Interviewer: The target is a putative pyridoxamine 5'-phosphate oxidase domain-containing protein from Actinomycetota.

Target sequence: MSVRIDPTQVAGAVARRPFAYVITVSSDDGPHVRAVVAQWLGESFVARVGRRTTNNVEETGTATIVWPPLSVGERRHEYDDHTVIADCSAKCRDNGDSHELTAKPKGAVWHRPAK

Starting minibinder: SVSFSLEATISKSVVNNPEKLEKLLKKIESVAEENGVDSEQIELLKEIFEHLKPLFKYLGADSIKFEQEFQQ

Modelled complex:
């Protein structure tokens, strides 16, 4: 059902995926999910996020990033029909008009999508 | 540039009911179009929503607080 991805290989695994979900939690609510475009910069994914994601990350220091499978027409390789899930250490900073998430993968998997 | 932010609480029951999901998606598409979101970004929104049902199963949650921002 899930196949491990070495954290250093996650960027390559998701290079062709057009968007991701950033999942964060707080003590009060169910999961918060923000759709983002995540960009790999050195050792971390960077994405523009909102205030709720920022507040949750400031409380927990973590985020989970989920890349859905590629569309059927874009699938060329064995795991292109799998979801990629990365558990990350995370921080956010305020860049004036926006919030920037920096998320470093600590563990990741190819996950078979459920219907 | 045009900025549109979508924020919603989405329940598991909506995602698991094809008629309710279709109505929600159509409503969101209409609001996005009224706010100047172009067709390319509307297609992305549809793709994002197509993956919500598997996401709920992965999370094991009854509801999520969903957020997305469009830049054009």
């Amino acid at each position: 059902m899930s196949v491990r991805i070495d954290p250093t290989q996650v960027a390559g695994a998701v290079a062709r995926r057009p968007f991701a979900y950033v999942i964060t939690v707080s003590s009060d609510d169910g999961p918060h999910v923000r759709a983002v475009v995540a960009q790999w910069l050195g050792e971390s994914f960077v994405a523009r996020v909102g205030r709720r994601t920022t507040n949750n990350v400031e409380e927990t220091g973590t985020a989970t990033i989920v890349w859905p499978p590629l569309s059927v027409g874009e699938r060329r390789h064995e795991y292109d029909d799998h979801t990629v899930i990365a558990d990350c250490s995370a921080k956010c900073r305020d860049n004036g008009d926006s919030h920037e998430l920096t998320a470093k993968p600590k563990g990741a998997v190819w996950h078979r999508p459920a219907k | 540039s045009v900025s549109f932010s979508l924020e919603a609480t989405i329940s598991k029951s909506v995602v698991n009911n094809p008629e309710k999901l279709e109505k929600l998606l159509k409503k969101i598409e209409s609001v996005a179009e009224e706010n100047g979101v172009d067709s390319e970004q509307i297609e992305l929104l549809k793709e994002i929503f197509e993956h919500l049902k598997p996401l709920f199963k992965y999370l094991g949650a009854d509801s999520i607080k969903f957020e997305q921002e469009f830049q054009q």

Designer: All structures and outcomes here come from computational predictions of the interface, not from measurement.

Interviewer: What does E67Y do to the binder?

Designer: It brings a large predicted loss. On the binder's second strand, E67 hydrogen-bonds to target H32 and forms a salt bridge with R34. Tyrosine adds bulk and removes the charge, and the variant has no reliably placed complex.

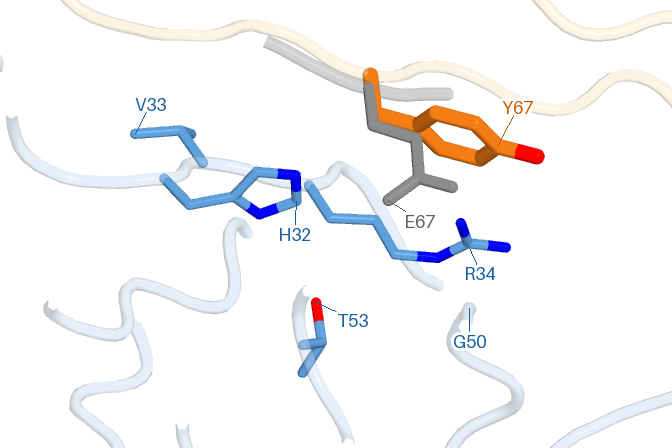
E67Y near target H32, V33 and R34, with the old side chain gray, the new one orange and target residues blue. In every panel, a dashed line is a polar contact in that particular model; the text goes by what most predictions agree on, which may be fewer bonds.

Interviewer: And Y58K, in the third helix?

Designer: That is predicted to impair binding severely. Y58 rests against target I85, a hydrophobic surface that probably suits a ring better than a charged lysine. The variant's placement is too uncertain to confirm this.

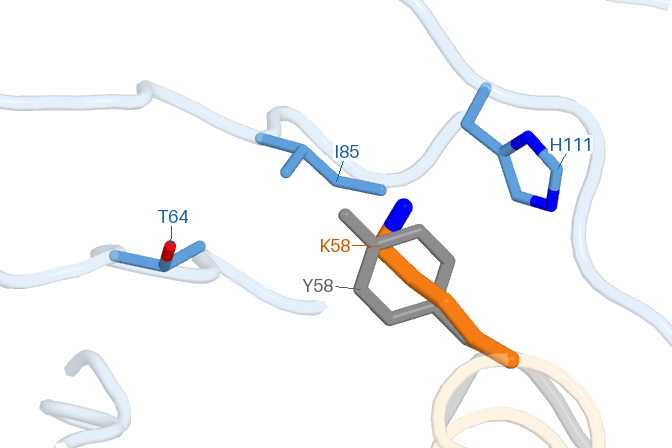
Y58K laid onto the earlier design's pose, near target T64, I85 and H111.

Interviewer: What about K65I, on the second strand?

Designer: A large predicted gain makes this the current lead. Isoleucine keeps lysine's contacts with target D29 and H32 and its backbone hydrogen bonds to P31 and V33. It also reaches target R52, which gains a salt bridge to binder E7. Removing a positive charge near that arginine may help, and isoleucine's branched shape suits a strand.

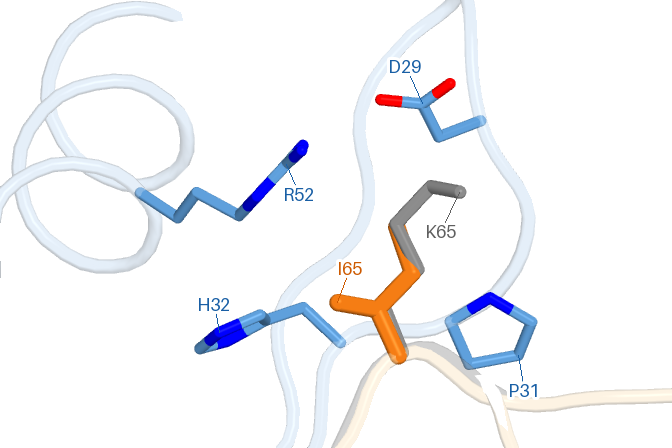
K65I with target D29, P31, H32 and R52.

Interviewer: How does A61V fare?

Designer: It is predicted to improve binding and is carried forward. This loop position touches target P31 both before and after, so valine may simply cover the proline ring more fully.

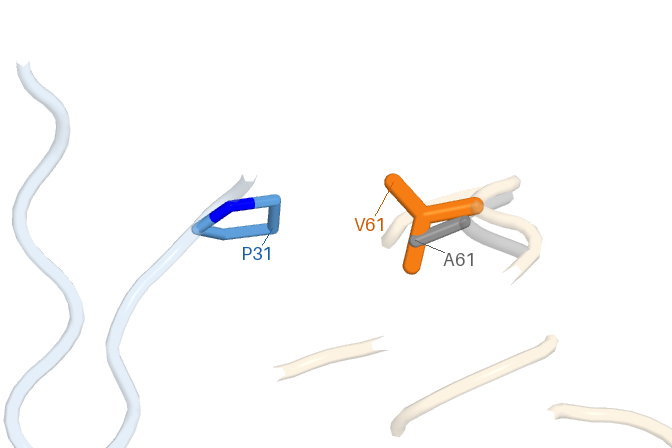
A61V beside target P31.

Interviewer: What happens with E69Q?

Designer: The result is a predicted loss. E69, farther along the strand, forms salt bridges with target R34 and R48. Glutamine is similar in shape but neutral, and retains only a hydrogen bond to R34, suggesting that the charge helps here.

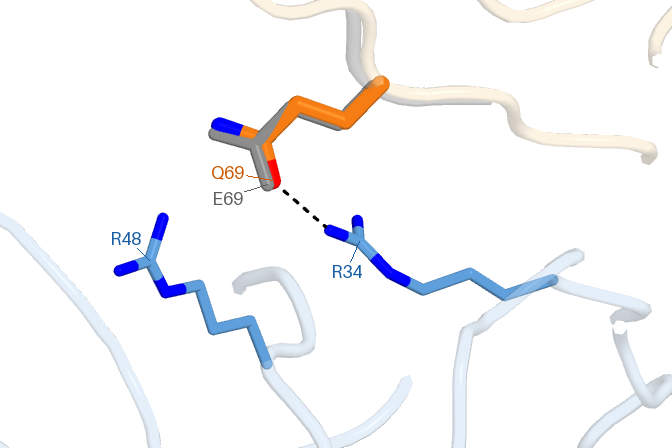
E69Q with target R34 and R48.

Interviewer: And V61P, back in the loop?

Designer: Predicted binding falls sharply. Proline still touches target P31, so the contacts don't explain the drop. Its constrained backbone may suit this loop poorly.

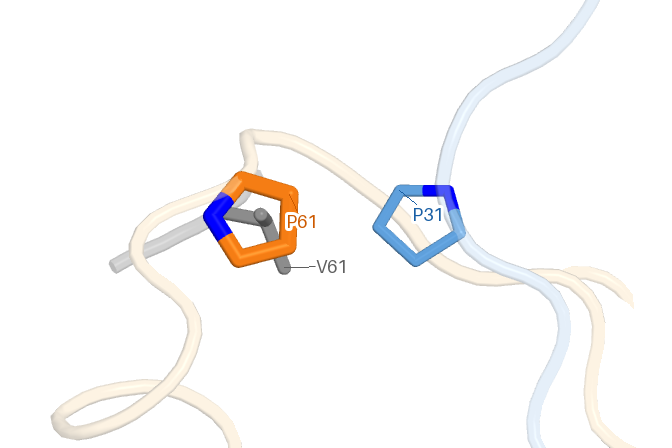
V61P beside target P31.

Interviewer: What does I65F give?

Designer: A large predicted loss. Phenylalanine keeps the backbone pairing and touches target D29, G30 and H32, but no longer R52. Binder E7 loses its salt bridge and packing with R52 too, so the ring seems to unsettle that corner.

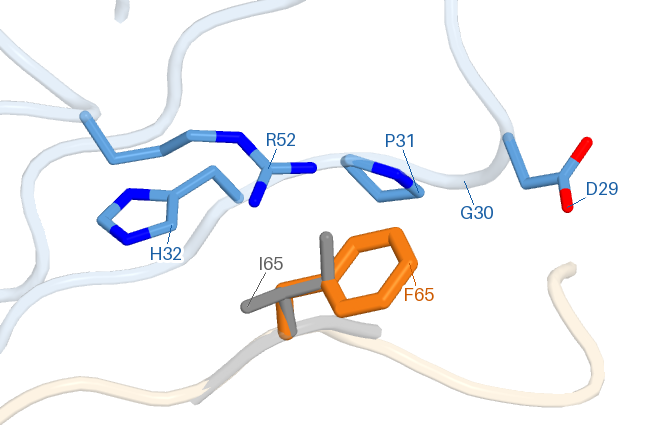
I65F with target D29, G30, H32 and R52.

Interviewer: How about I48S, in the third helix?

Designer: It is predicted to impair binding greatly. I48 nestles against target F19, Y21 and A35. Serine keeps the backbone hydrogen bond to Y21, but its packing extends only to F19. A small polar side chain probably leaves this hydrophobic patch underfilled.

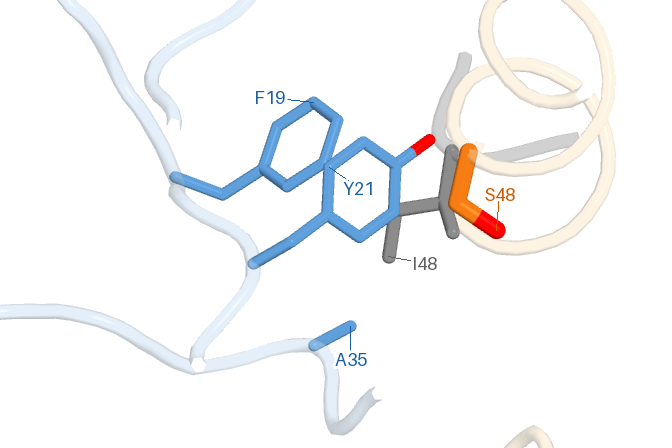
I48S with target F19, Y21 and A35.

Interviewer: And I65Y?

Designer: The predicted loss is large. Tyrosine preserves the backbone pairing and touches target H32 and R52, but gives up D29, while binder E7 no longer lies snugly against R52. With both aromatics faring badly, the site appears to prefer a compact side chain.

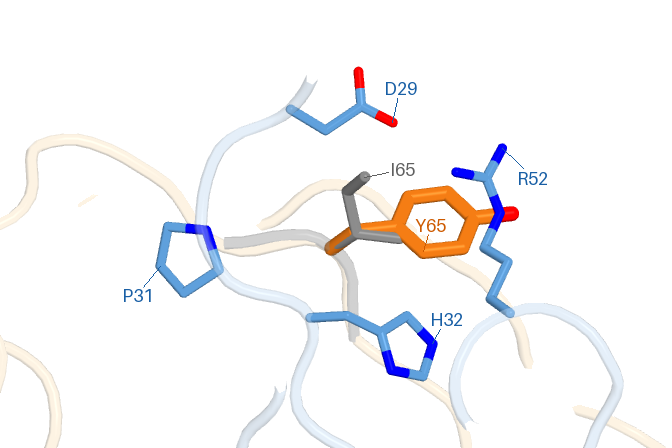
I65Y with target D29, P31, H32 and R52.

Interviewer: What about L55V together with V61F?

Designer: The pair is predicted to impair binding substantially. In the third helix, L55 spans target Y21, V33 and V66, whereas the shorter valine reaches only Y21. F61 still meets target P31. The lost reach is a plausible cause, but neither substitution is isolated.

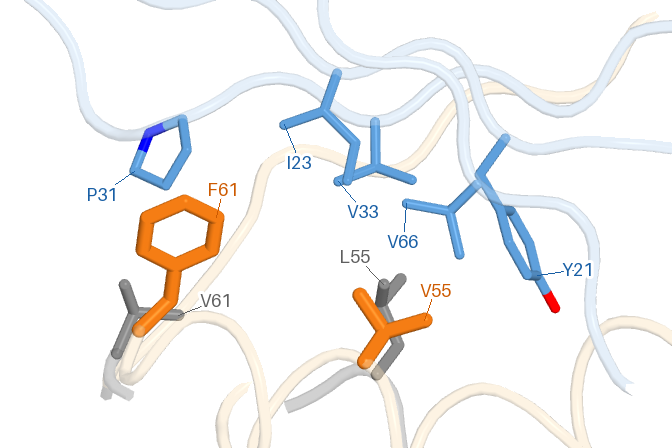
L55V and V61F with target Y21, P31, V33 and V66.

Interviewer: And I48Q with L59Y, both in that helix?

Designer: Together they give a large predicted loss. Q48 touches target Y21 but loses F19, A35 and the backbone hydrogen bond, and binder L44 and E47 also leave F19. Y59 keeps leucine's contact with target I23, adds V25 and P31, and hydrogen-bonds to T64. Those additions may not offset a polar residue at 48, though either substitution could be responsible.

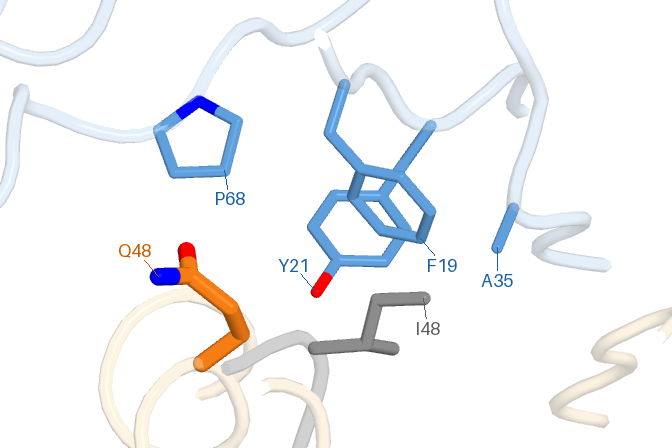
I48Q with target F19, Y21 and A35.

Interviewer: What comes of E67N plus Q68I?

Designer: Predicted binding is essentially unchanged, so the current lead stays. N67 keeps the backbone pairing with target V33 and A35, loses the hydrogen bond to H32, and trades the R34 salt bridge for a hydrogen bond. I68 settles against target A35, which glutamine only grazes. The effects may cancel, but a negative charge at 67 is evidently not indispensable.

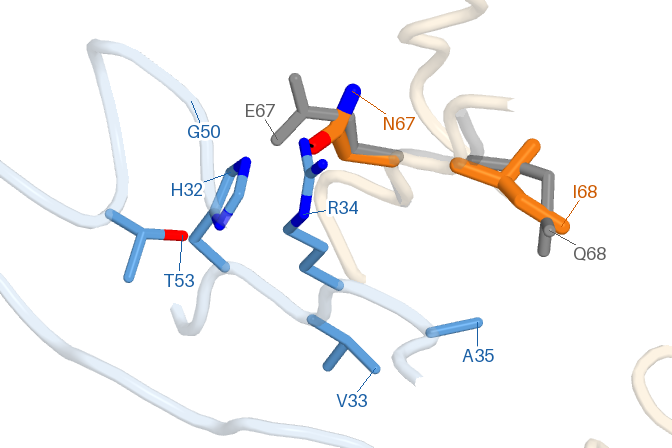
E67N and Q68I with target H32, V33, R34 and A35.

Interviewer: And E67R?

Designer: It is predicted to impair binding heavily, and no dependable binding arrangement emerges. Arginine would put a long, positive side chain where glutamate pairs with target R34. Given the tyrosine and asparagine variants, bulk may matter alongside charge repulsion.

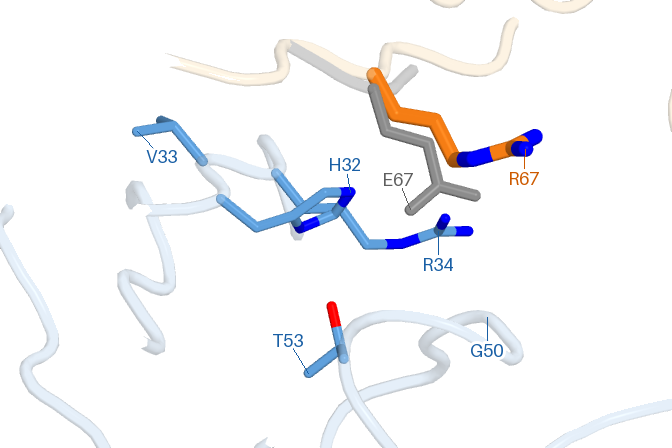
E67R near target H32, V33 and R34.

Interviewer: How do L59P and Q68E fare together?

Designer: They produce a large predicted loss, with no trustworthy placement on the target. Proline could disrupt the helix where L59 meets target I23, and glutamate would bring a charge near the nonpolar A35. Their effects can't be separated.

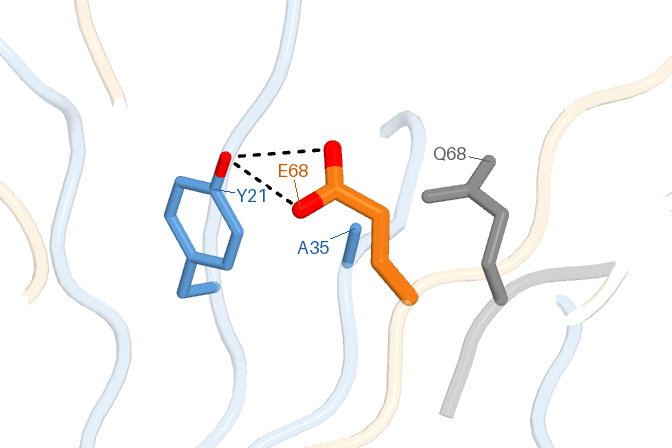
Q68E near target Y21 and A35.

Interviewer: What about I28Q with Q68V?

Designer: This variant shows a predicted gain and becomes the current lead. Position 28, in the second helix, has no lasting target contact with either side chain. V68 sits against target A35, which Q68 only brushes. Binder F66 also gains contacts with target Y21 and V33, and binder H51 with F19. Tighter hydrophobic packing is a plausible reason, but the credit belongs to the pair.

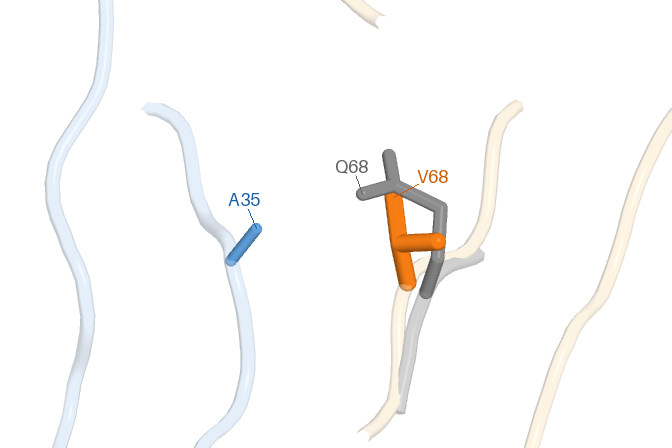
Q68V beside target A35.

Interviewer: And F70L, near the strand's end?

Designer: The prediction hardly moves, and the substitution isn't kept. F70 only skims target R48, and leucine makes no consistent contact, so this position seems peripheral.

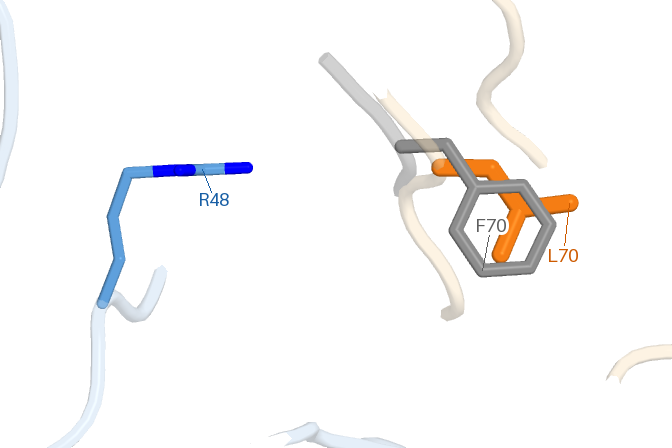
F70L near target R48.

Interviewer: What does S63M do alongside E69Q?

Designer: There is no appreciable predicted change, so the current lead stands. S63, early in the strand, grazes target P31, and methionine only grazes G30 and P31. Q69 loses the salt bridges to target R34 and R48. Since E69Q alone is a predicted loss in an earlier design, methionine or the intervening substitutions may compensate, but the contacts don't show how.

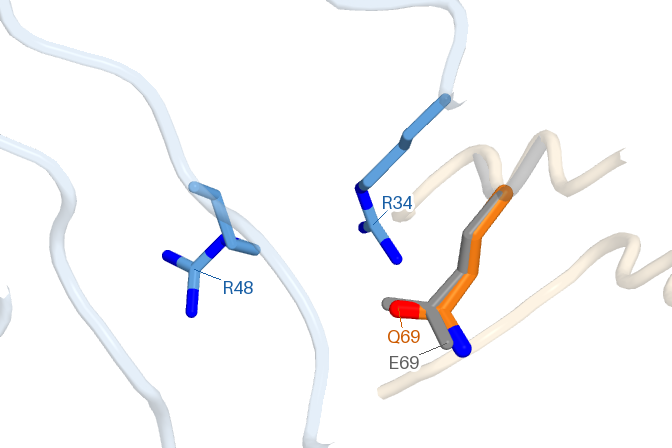
E69Q with target R34 and R48.

Interviewer: Which design is best overall?

Designer: The one carrying I28Q, A61V, K65I and Q68V, a large predicted gain over the start with a confidently modelled interface.

Final sequence: SVSFSLEATISKSVVNNPEKLEKLLKKQESVAEENGVDSEQIELLKEIFEHLKPLFKYLGVDSIIFEVEFQQ

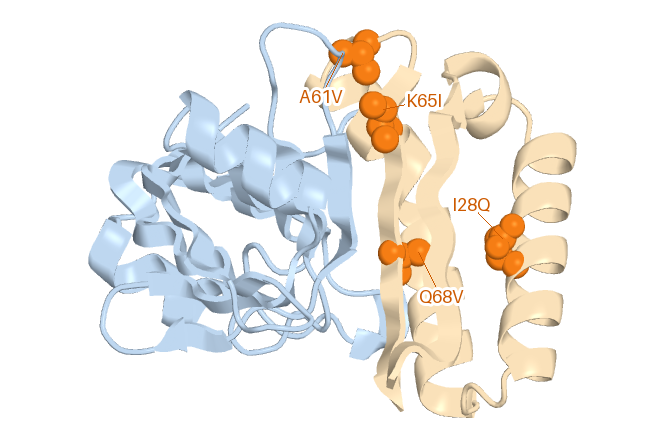
The final complex, with the target pale blue, the binder pale orange and side chains that differ from the start as orange spheres.

Interviewer: So what does this target want from a binder?

Designer: The predictions favor a strand whose backbone, at binder positions 65 and 67, pairs with target P31, V33 and A35, next to a helix covering the hydrophobic surface. On that helix, they favor keeping I48 against target F19 and A35, L55 across Y21, V33 and V66, L59 at I23, and an aromatic Y58 at I85.

Compact, branched hydrophobic residues suit the loop and strand: V61 at target P31, I65 by H32 and R52, and probably V68 at A35. Binder glutamates 7, 67 and 69 complement target R52, R34 and R48, although neutral amides at 67 or 69 are tolerated in some combinations.

The predictions argue against aromatics at 65, tyrosine or arginine at 67, lysine at 58, polar residues at 48 and proline at 61. Shortening L55 or putting proline at 59 also looks risky, though that evidence comes only from paired substitutions.